# Side-chain replacements in a minibinder against a DUF3786 domain

A tryptophan on a helix of the target, a DUF3786 domain-containing protein, lay in the midst of the binding site, with a methionine one turn away. A 91-residue minibinder covered this surface with its third and fourth helices. All structures and outcomes were computed, so every statement about binding is a prediction rather than a measurement.

Target sequence: MEGQNMKESIGEIIESAKELFKSKGWGRNPQEINKIGCSWFAMTIAYEIGDEATLQESSDVDGDDILTPHMWVIYKNKCYDAETPDGVDDYLELPIFKRMKKRDLKKFMEKRKKVSPKNNK

Starting binder sequence: MEELLEFFLENVDFSDEEDITKQLKRIAAEVKEMLKSTSPKEVIREVRRALIEVFSERLENVDEKELEKIFSFVRQVLSLIIKIVKESEKQ

The two are predicted to dock like this:
Amino acid sequence: MEGQNMKESIGEIIESAKELFKSKGWGRNPQEINKIGCSWFAMTIAYEIGDEATLQESSDVDGDDILTPHMWVIYKNKCYDAETPDGVDDYLELPIFKRMKKRDLKKFMEKRKKVSPKNNK
Amino acid sequence: MEELLEFFLENVDFSDEEDITKQLKRIAAEVKEMLKSTSPKEVIREVRRALIEVFSERLENVDEKELEKIFSFVRQVLSLIIKIVKESEKQ
Repeated sequence: MEGQNMKESIGEIIESAKELFKSKGWGRNPQEINKIGCSWFAMTIAYEIGDEATLQESSDVDGDDILTPHMWVIYKNKCYDAETPDGVDDYLELPIFKRMKKRDLKKFMEKRKKVSPKNNK
Repeated sequence: MEELLEFFLENVDFSDEEDITKQLKRIAAEVKEMLKSTSPKEVIREVRRALIEVFSERLENVDEKELEKIFSFVRQVLSLIIKIVKESEKQ
């Protein structure tokens, strides 16, 4: 168990990345990380996870720029960011999107139903 | 990709909007070239690796103003690459 860390869980990878970011001054807490460094954080944890992790961002899913700008990781059908070490099934459950005004979130969800067949069920 | 990013890190003023735009165009051209022989997933992975390799040491010794500029550039690169890959998958 020496030489390579034992962290195979994504939760442990995210906790380690948060501590690294804090120690480097790249965000004192997960909310700050998501405010200024979400892309570097997402890239960092995706790199540590490996080949199965992909990056997704607001502009990938939002043609009308309604969502807060953000970038997160997709791994095994769950979304992760600095505030979300346990993952969520829908990116709209990420805390940064939950903090959006309800009017704006409703507007986006209505448009998502029209455009994305995955969400028509 | 690593060599292009190293050149950018050593030679480009992050305050110079025109220069950043020029480098983003060069990165876009490189990504499009990589897609001719490399899968979209592998292209994104290679760019992530290259960004980490080139910028990790630089980020340890920068003030807050430069940190913000580098994070902004990294975001622009990742956004650009995701867009290019997404468009390539429509073909």

Each variant was made from, and compared with, the working design, meaning the best-ranked sequence at that point.

## The Lys24 edge and helix 1

Aspartate in place of the binder's Glu60 seemed to leave predicted affinity where it was. The shorter side chain no longer rested against target Lys24 but kept the salt bridge to it. Glu60 was retained.

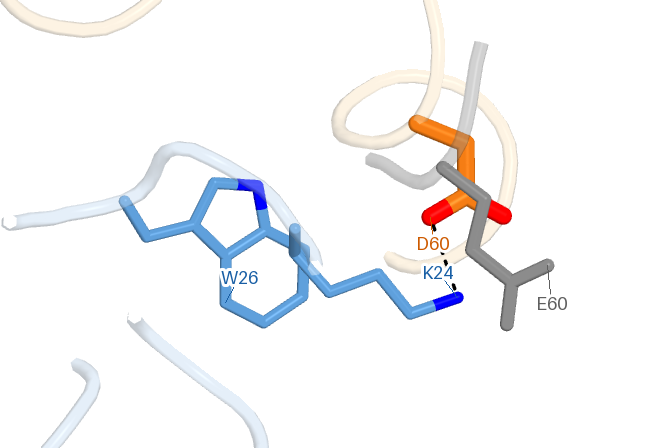
Aspartate in place of Glu60 near target Lys24 and Trp26, with the old side chain gray, the new one orange and target residues blue. These views use one predicted model apiece and draw its polar contacts as dashes; a bond that most other predictions lack is treated as absent in the text.

Isoleucine in place of Leu5 looked like an improvement in modelled binding and entered the working design. Neither residue, in helix 1, made lasting contact with the target, so the contacts did not explain the gain.

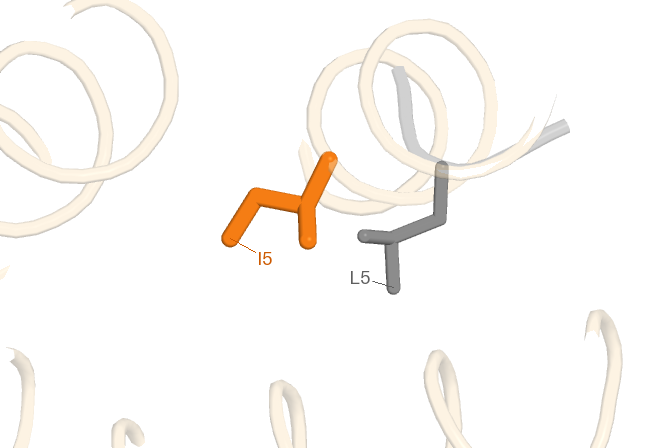
Isoleucine in place of Leu5, with the old binder superposed on the new pose and no target residue near enough to draw.

## The surface from Trp26 to Tyr47

With alanine in place of Leu51, the binder was predicted to bind less strongly. Leucine in helix 3 had lain against target Met43, whereas alanine only grazed Met43 and Trp40. New contacts from binder Arg48 and Ile52 apparently did not make up for the lost nonpolar bulk.

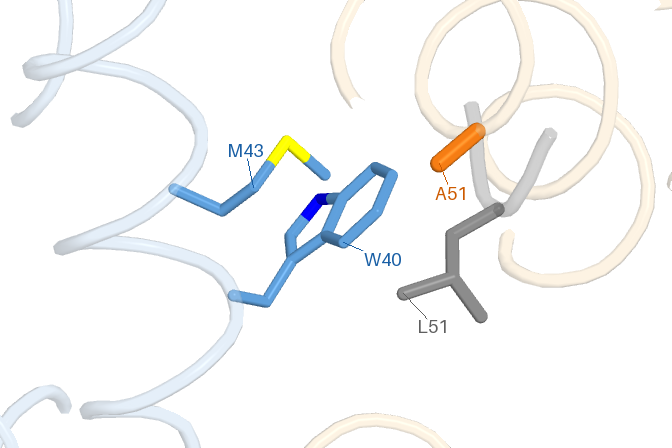
Alanine in place of Leu51, beside target Trp40 and Met43.

Once isoleucine, valine and lysine stood in place of Leu59, Phe71 and Ser79, respectively, expected affinity was far lower, and the complex could not be modelled reliably. Leu59 had covered target Trp26 and Trp40, Phe71 had contacted both along with Ile36 and Gly37, and Ser79 had hydrogen-bonded to Glu57. No single replacement could be blamed.

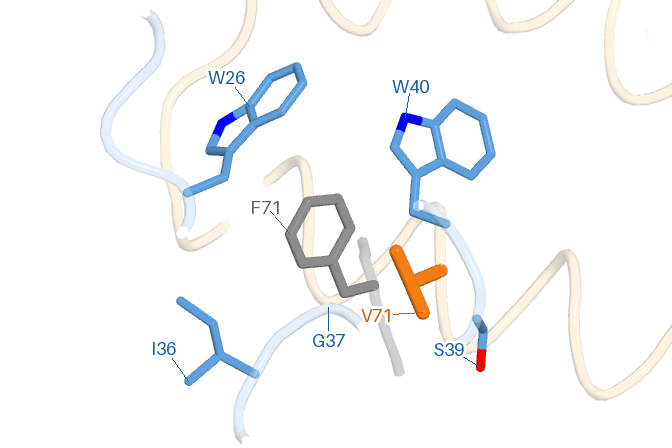
Valine in place of Phe71, among target Trp26, Ile36, Gly37, Ser39 and Trp40.

Against the working design, a variant with leucine in place of Ile52, lysine in place of Ser56 and isoleucine in place of Lys86 ranked far lower for predicted binding. The original residues had, respectively, leaned on target Tyr47, brushed Trp40 and hydrogen-bonded to the Asp60 backbone. Without a dependable pose, the cause remained unresolved.

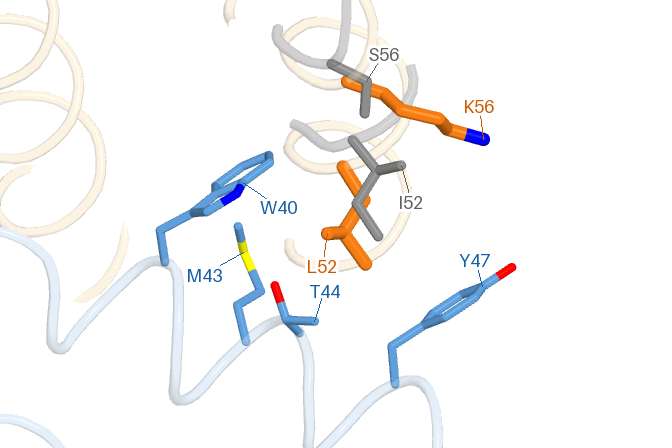
Leucine in place of Ile52 and lysine in place of Ser56, near target Trp40, Met43 and Tyr47.

Proline in place of Leu51 was predicted to be highly detrimental, and the binder's placement became uncertain. Proline cannot donate a backbone hydrogen bond, so it probably distorted helix 3 as well as removing the leucine that met target Met43.

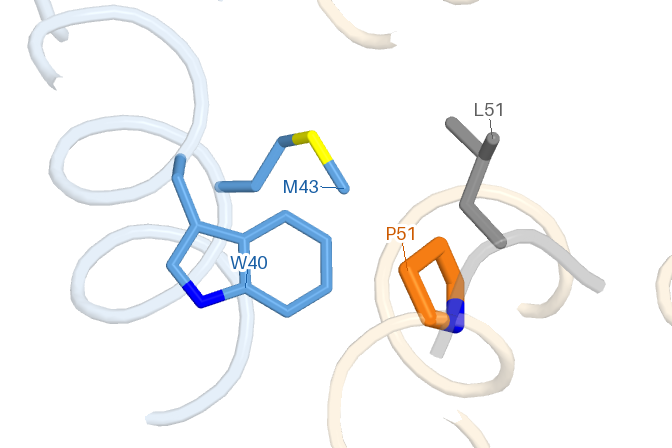
Proline in place of Leu51, beside target Trp40 and Met43.

Glutamine in place of Phe71 appeared to leave computed affinity far lower, with no trustworthy pose. The phenyl ring had reached from helix 4 to target Trp26, Ile36, Gly37 and Trp40, a largely nonpolar pocket that presumably had little to offer an amide.

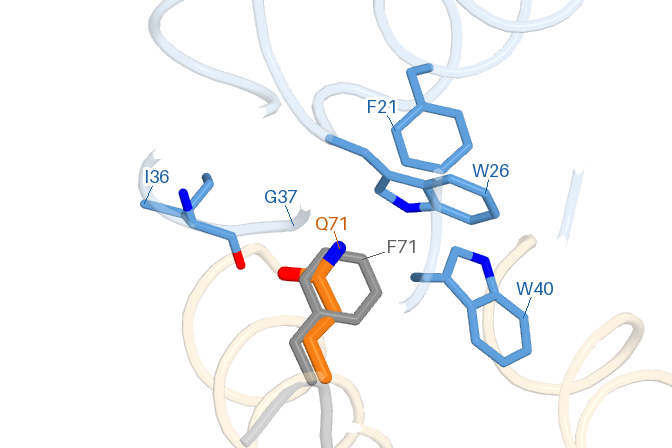
Glutamine in place of Phe71, among target Phe21, Trp26, Ile36, Gly37 and Trp40.

Histidine in place of Leu78 looked like a step backward for predicted binding. It kept leucine's contacts with target Met43, Leu55 and Met71 but lost Ser39. Although binder Ile52, Glu68 and Val74 gained contacts, the polar ring probably suited this greasy patch less well.

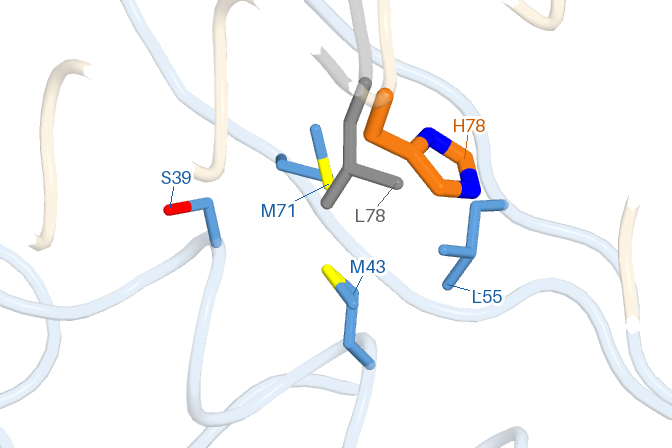
Histidine in place of Leu78, facing target Ser39, Met43, Leu55 and Met71.

The variant with arginine in place of Phe71 was predicted to bind far less strongly and could not be docked with confidence. Arginine can stack on tryptophan, but burying its charge in the pocket between target Trp26 and Trp40 was likely too costly.

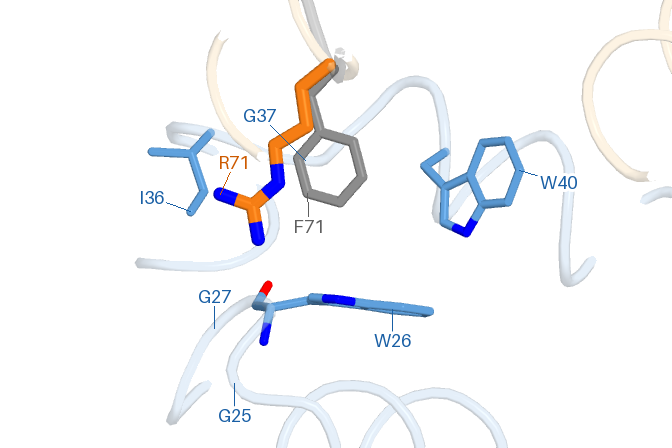
Arginine in place of Phe71, superposed on the earlier design's pose near target Trp26, Ile36, Gly37 and Trp40.

With tyrosine in place of both Phe55 and Glu60, and arginine in place of Leu67, expected affinity fell. Binder Tyr55 still met target Trp40, and Arg67 still met Trp26. Tyr60 lay against Lys24 and Trp26 but gave up the salt bridge. That loss, or the added polarity beside the tryptophans, may have been responsible.

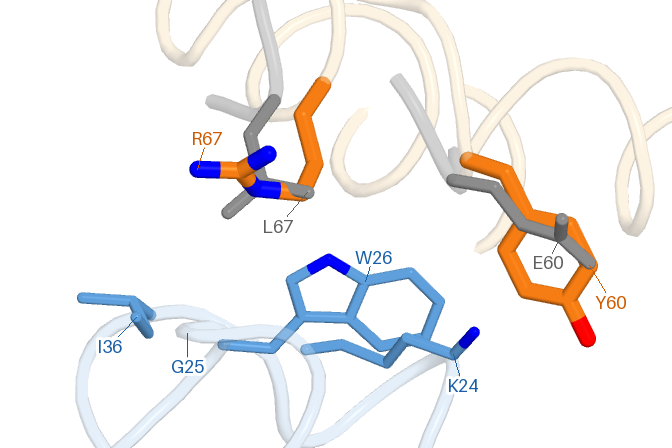
Arginine in place of Leu67 and tyrosine in place of Glu60, near target Lys24, Gly25, Trp26 and Ile36.

A variant with glutamate in place of Arg45, tyrosine in place of Leu51 and proline in place of Arg75 ranked far below the working design for predicted binding, with no credible pose. Each replacement was suspect: the first reversed a charge paired with target Asp51, the second added bulk against Met43, and the third put a helix breaker opposite Ser39.

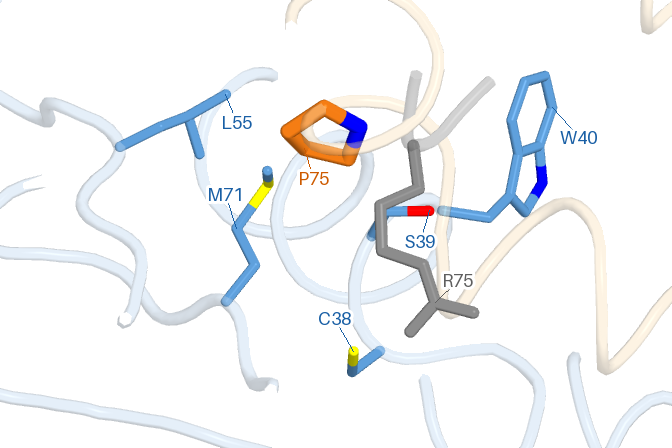
Proline in place of Arg75, superposed on the earlier design's pose near target Ser39, Trp40, Leu55 and Met71.

Leucine in place of Val74 was predicted to be detrimental. Both residues touched target Trp40, so the contacts gave no clear reason, though the larger side chain may have crowded the indole ring.

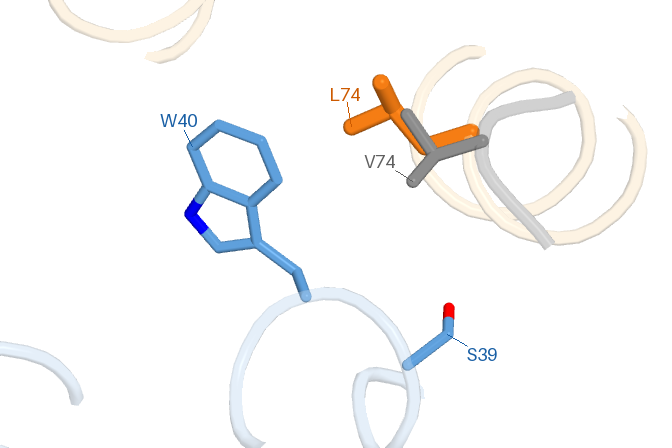
Leucine in place of Val74, beside target Ser39 and Trp40.

## Around Met43, Tyr47 and Leu55

Methionine in place of Arg48 seemed to leave predicted affinity far higher and was carried forward. Arginine had contacted target Met43, while methionine reached both Met43 and Tyr47. Binder Arg45 and Arg49 also settled against Tyr47, with Arg45 hydrogen-bonding to its backbone. Removing a charge from this hydrophobic surface plausibly let helix 3 sit more snugly.

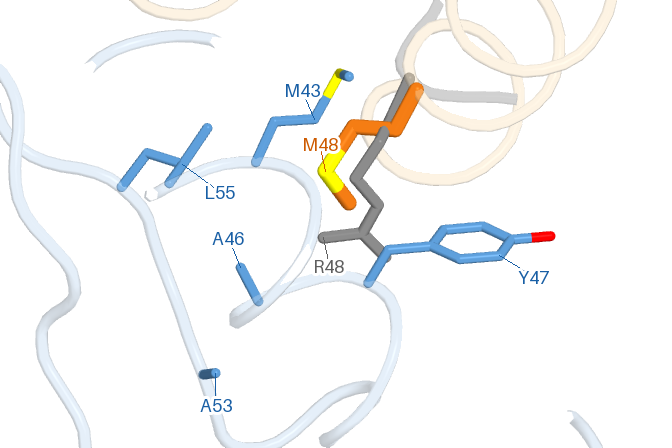
Methionine in place of Arg48, near target Met43, Ala46, Tyr47 and Leu55.

Threonine in place of Leu59, alanine in place of Phe71 and phenylalanine in place of Leu78 together looked like a large setback for modelled binding, and no reliable pose emerged. The first two stripped nonpolar bulk from target Trp26 and Trp40, and the third enlarged the side chain facing Met43, Leu55 and Met71. Their effects could not be separated.

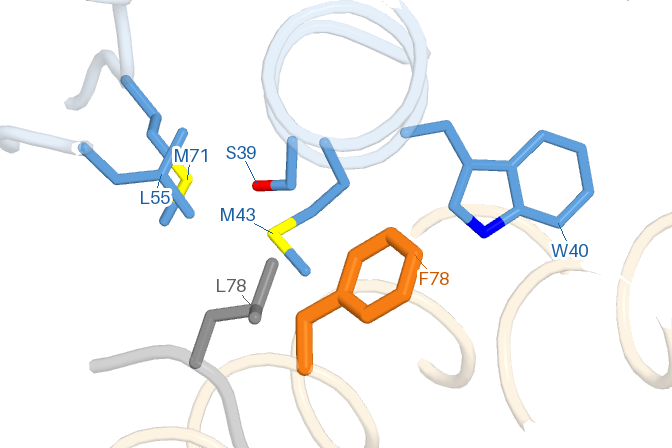
Phenylalanine in place of Leu78, facing target Ser39, Trp40, Met43, Leu55 and Met71.

With isoleucine in place of Val31, alanine in place of Glu42 and tyrosine in place of Met48, the binder was predicted to bind more strongly, and all three entered the working design. Tyr48 kept target Met43 and Tyr47 and added Ala46 and Leu55, while binder Lys41, Ile52 and Ile82 gained contacts with Asp51, Met43 and Met71, respectively. The broad ring was an appealing explanation, since positions 31 and 42 had no persistent contact with the target, but it was not tested alone.

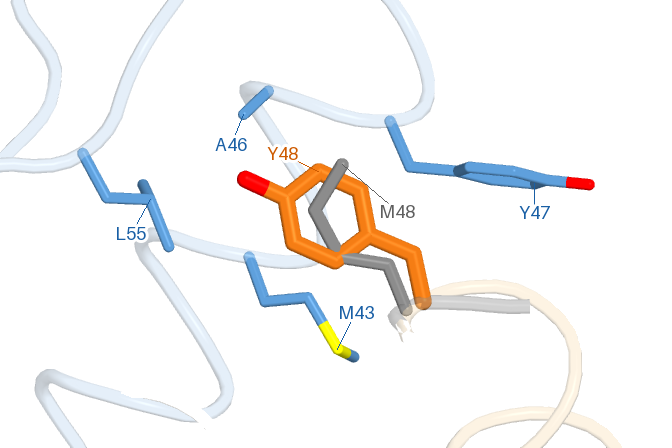
Tyrosine in place of Met48, against target Met43, Ala46, Tyr47 and Leu55.

## Helix 4 and its neighbours

Once glutamine stood in place of Leu78, expected affinity was far lower. It hydrogen-bonded to the backbone of target Ser39, and binder Arg75 gained a salt bridge with Glu57. However, position 78 lost target Leu55, Tyr48 lost Ala46 and Tyr47, and Ile52 lost Met43. The new polar bonds apparently could not repay the disturbed hydrophobic packing.

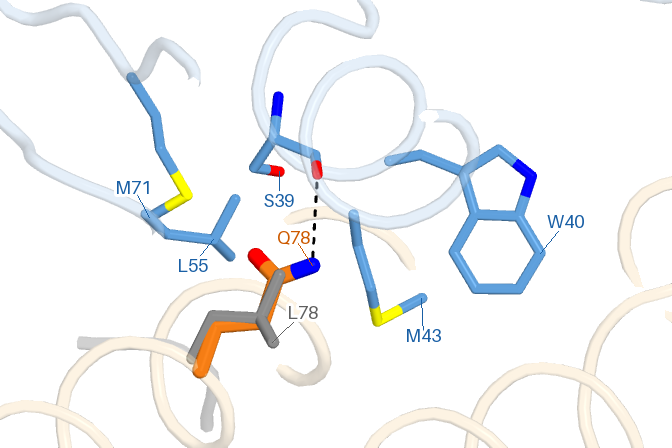
Glutamine in place of Leu78, facing target Ser39, Met43, Leu55 and Met71.

A variant with tryptophan in place of Phe71, arginine in place of Lys83 and histidine in place of Lys86 ranked about level with the working design for predicted binding and was not adopted. Trp71 kept the pocket contacts and also reached target Phe21. Arg83 lost lysine's bonds to Glu57 and Ser59, and position 86 still only skimmed Asp60. Gains and losses may have cancelled.

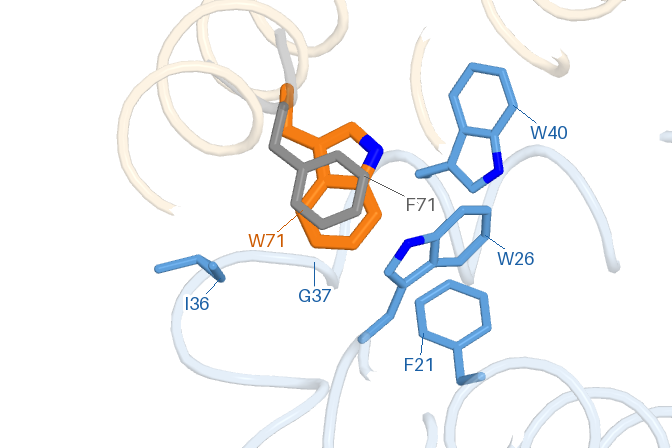
Tryptophan in place of Phe71, among target Phe21, Trp26, Ile36, Gly37 and Trp40.

Histidine in place of Arg75 was predicted to be neutral for binding and was not kept. It preserved the contact with target Ser39, touched Met71 and hydrogen-bonded to Glu57, all without evident benefit.

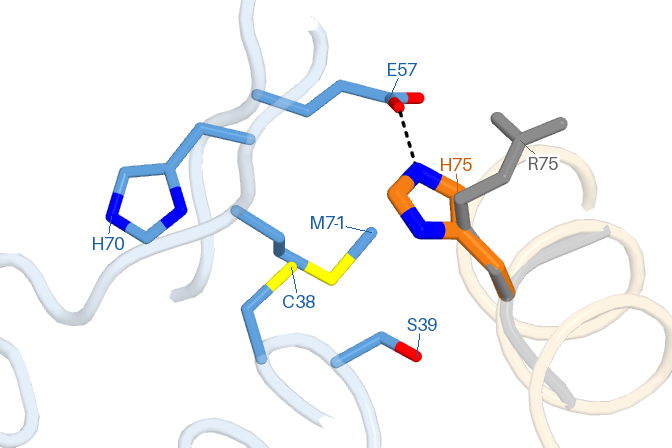
Histidine in place of Arg75, near target Ser39, Glu57, His70 and Met71.

Alanine in place of Thr21, methionine in place of Leu51 and glycine in place of Arg75 seemed to leave predicted affinity about where it was, so the working design stood. Position 21 stayed clear of the target, Met51 covered target Met43 as leucine had, and Gly75 scarcely reached Ser39 and Met71. This suggested that the Arg75 side chain contributed little.

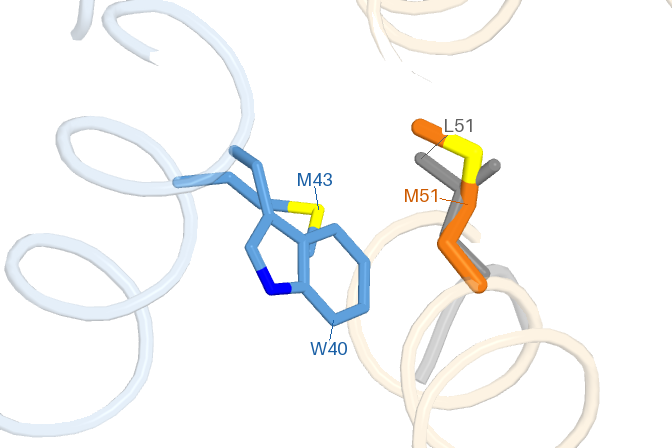
Methionine in place of Leu51, beside target Trp40 and Met43.

## The interface as a whole

The best design overall carried Ile5, Ile31, Ala42 and Tyr48. It ranked far above the starting binder for predicted binding, and its interface was modelled with confidence.

Final binder sequence: MEELIEFFLENVDFSDEEDITKQLKRIAAEIKEMLKSTSPKAVIREVYRALIEVFSERLENVDEKELEKIFSFVRQVLSLIIKIVKESEKQ

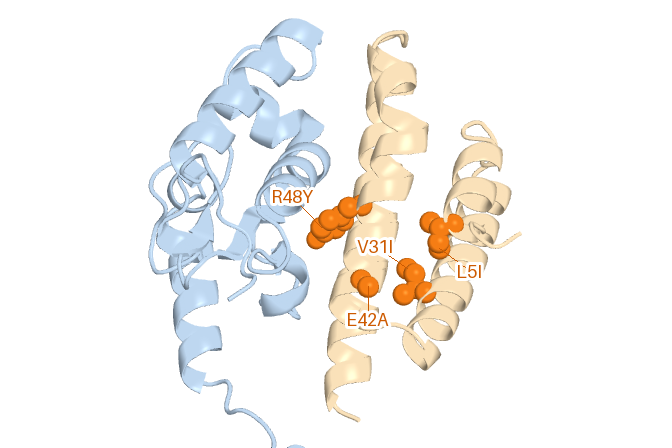
The final complex, with the target pale blue, the binder pale orange and side chains that differ from the start as orange spheres.

The predictions favored continuous nonpolar cover from target Trp26 and Trp40 across Met43 to Tyr47, Leu55 and Met71. On the binder, they favored an aromatic ring at position 71 (phenylalanine, or possibly tryptophan), leucine at 78, leucine or perhaps methionine at 51, and valine over leucine at 74. Position 48 did best uncharged and bulky, as methionine or, alongside two other replacements, tyrosine. Ile52, Phe55, Leu59 and Leu67 completed this face but were never varied singly.

The polar rim appeared more forgiving, accepting either acidic residue at 60 opposite target Lys24 and several side chains at 75. The predictions argued against polar or charged residues at 71 and 78, a small side chain at 51, proline within the contacting helices, and trading hydrophobic packing for extra hydrogen bonds.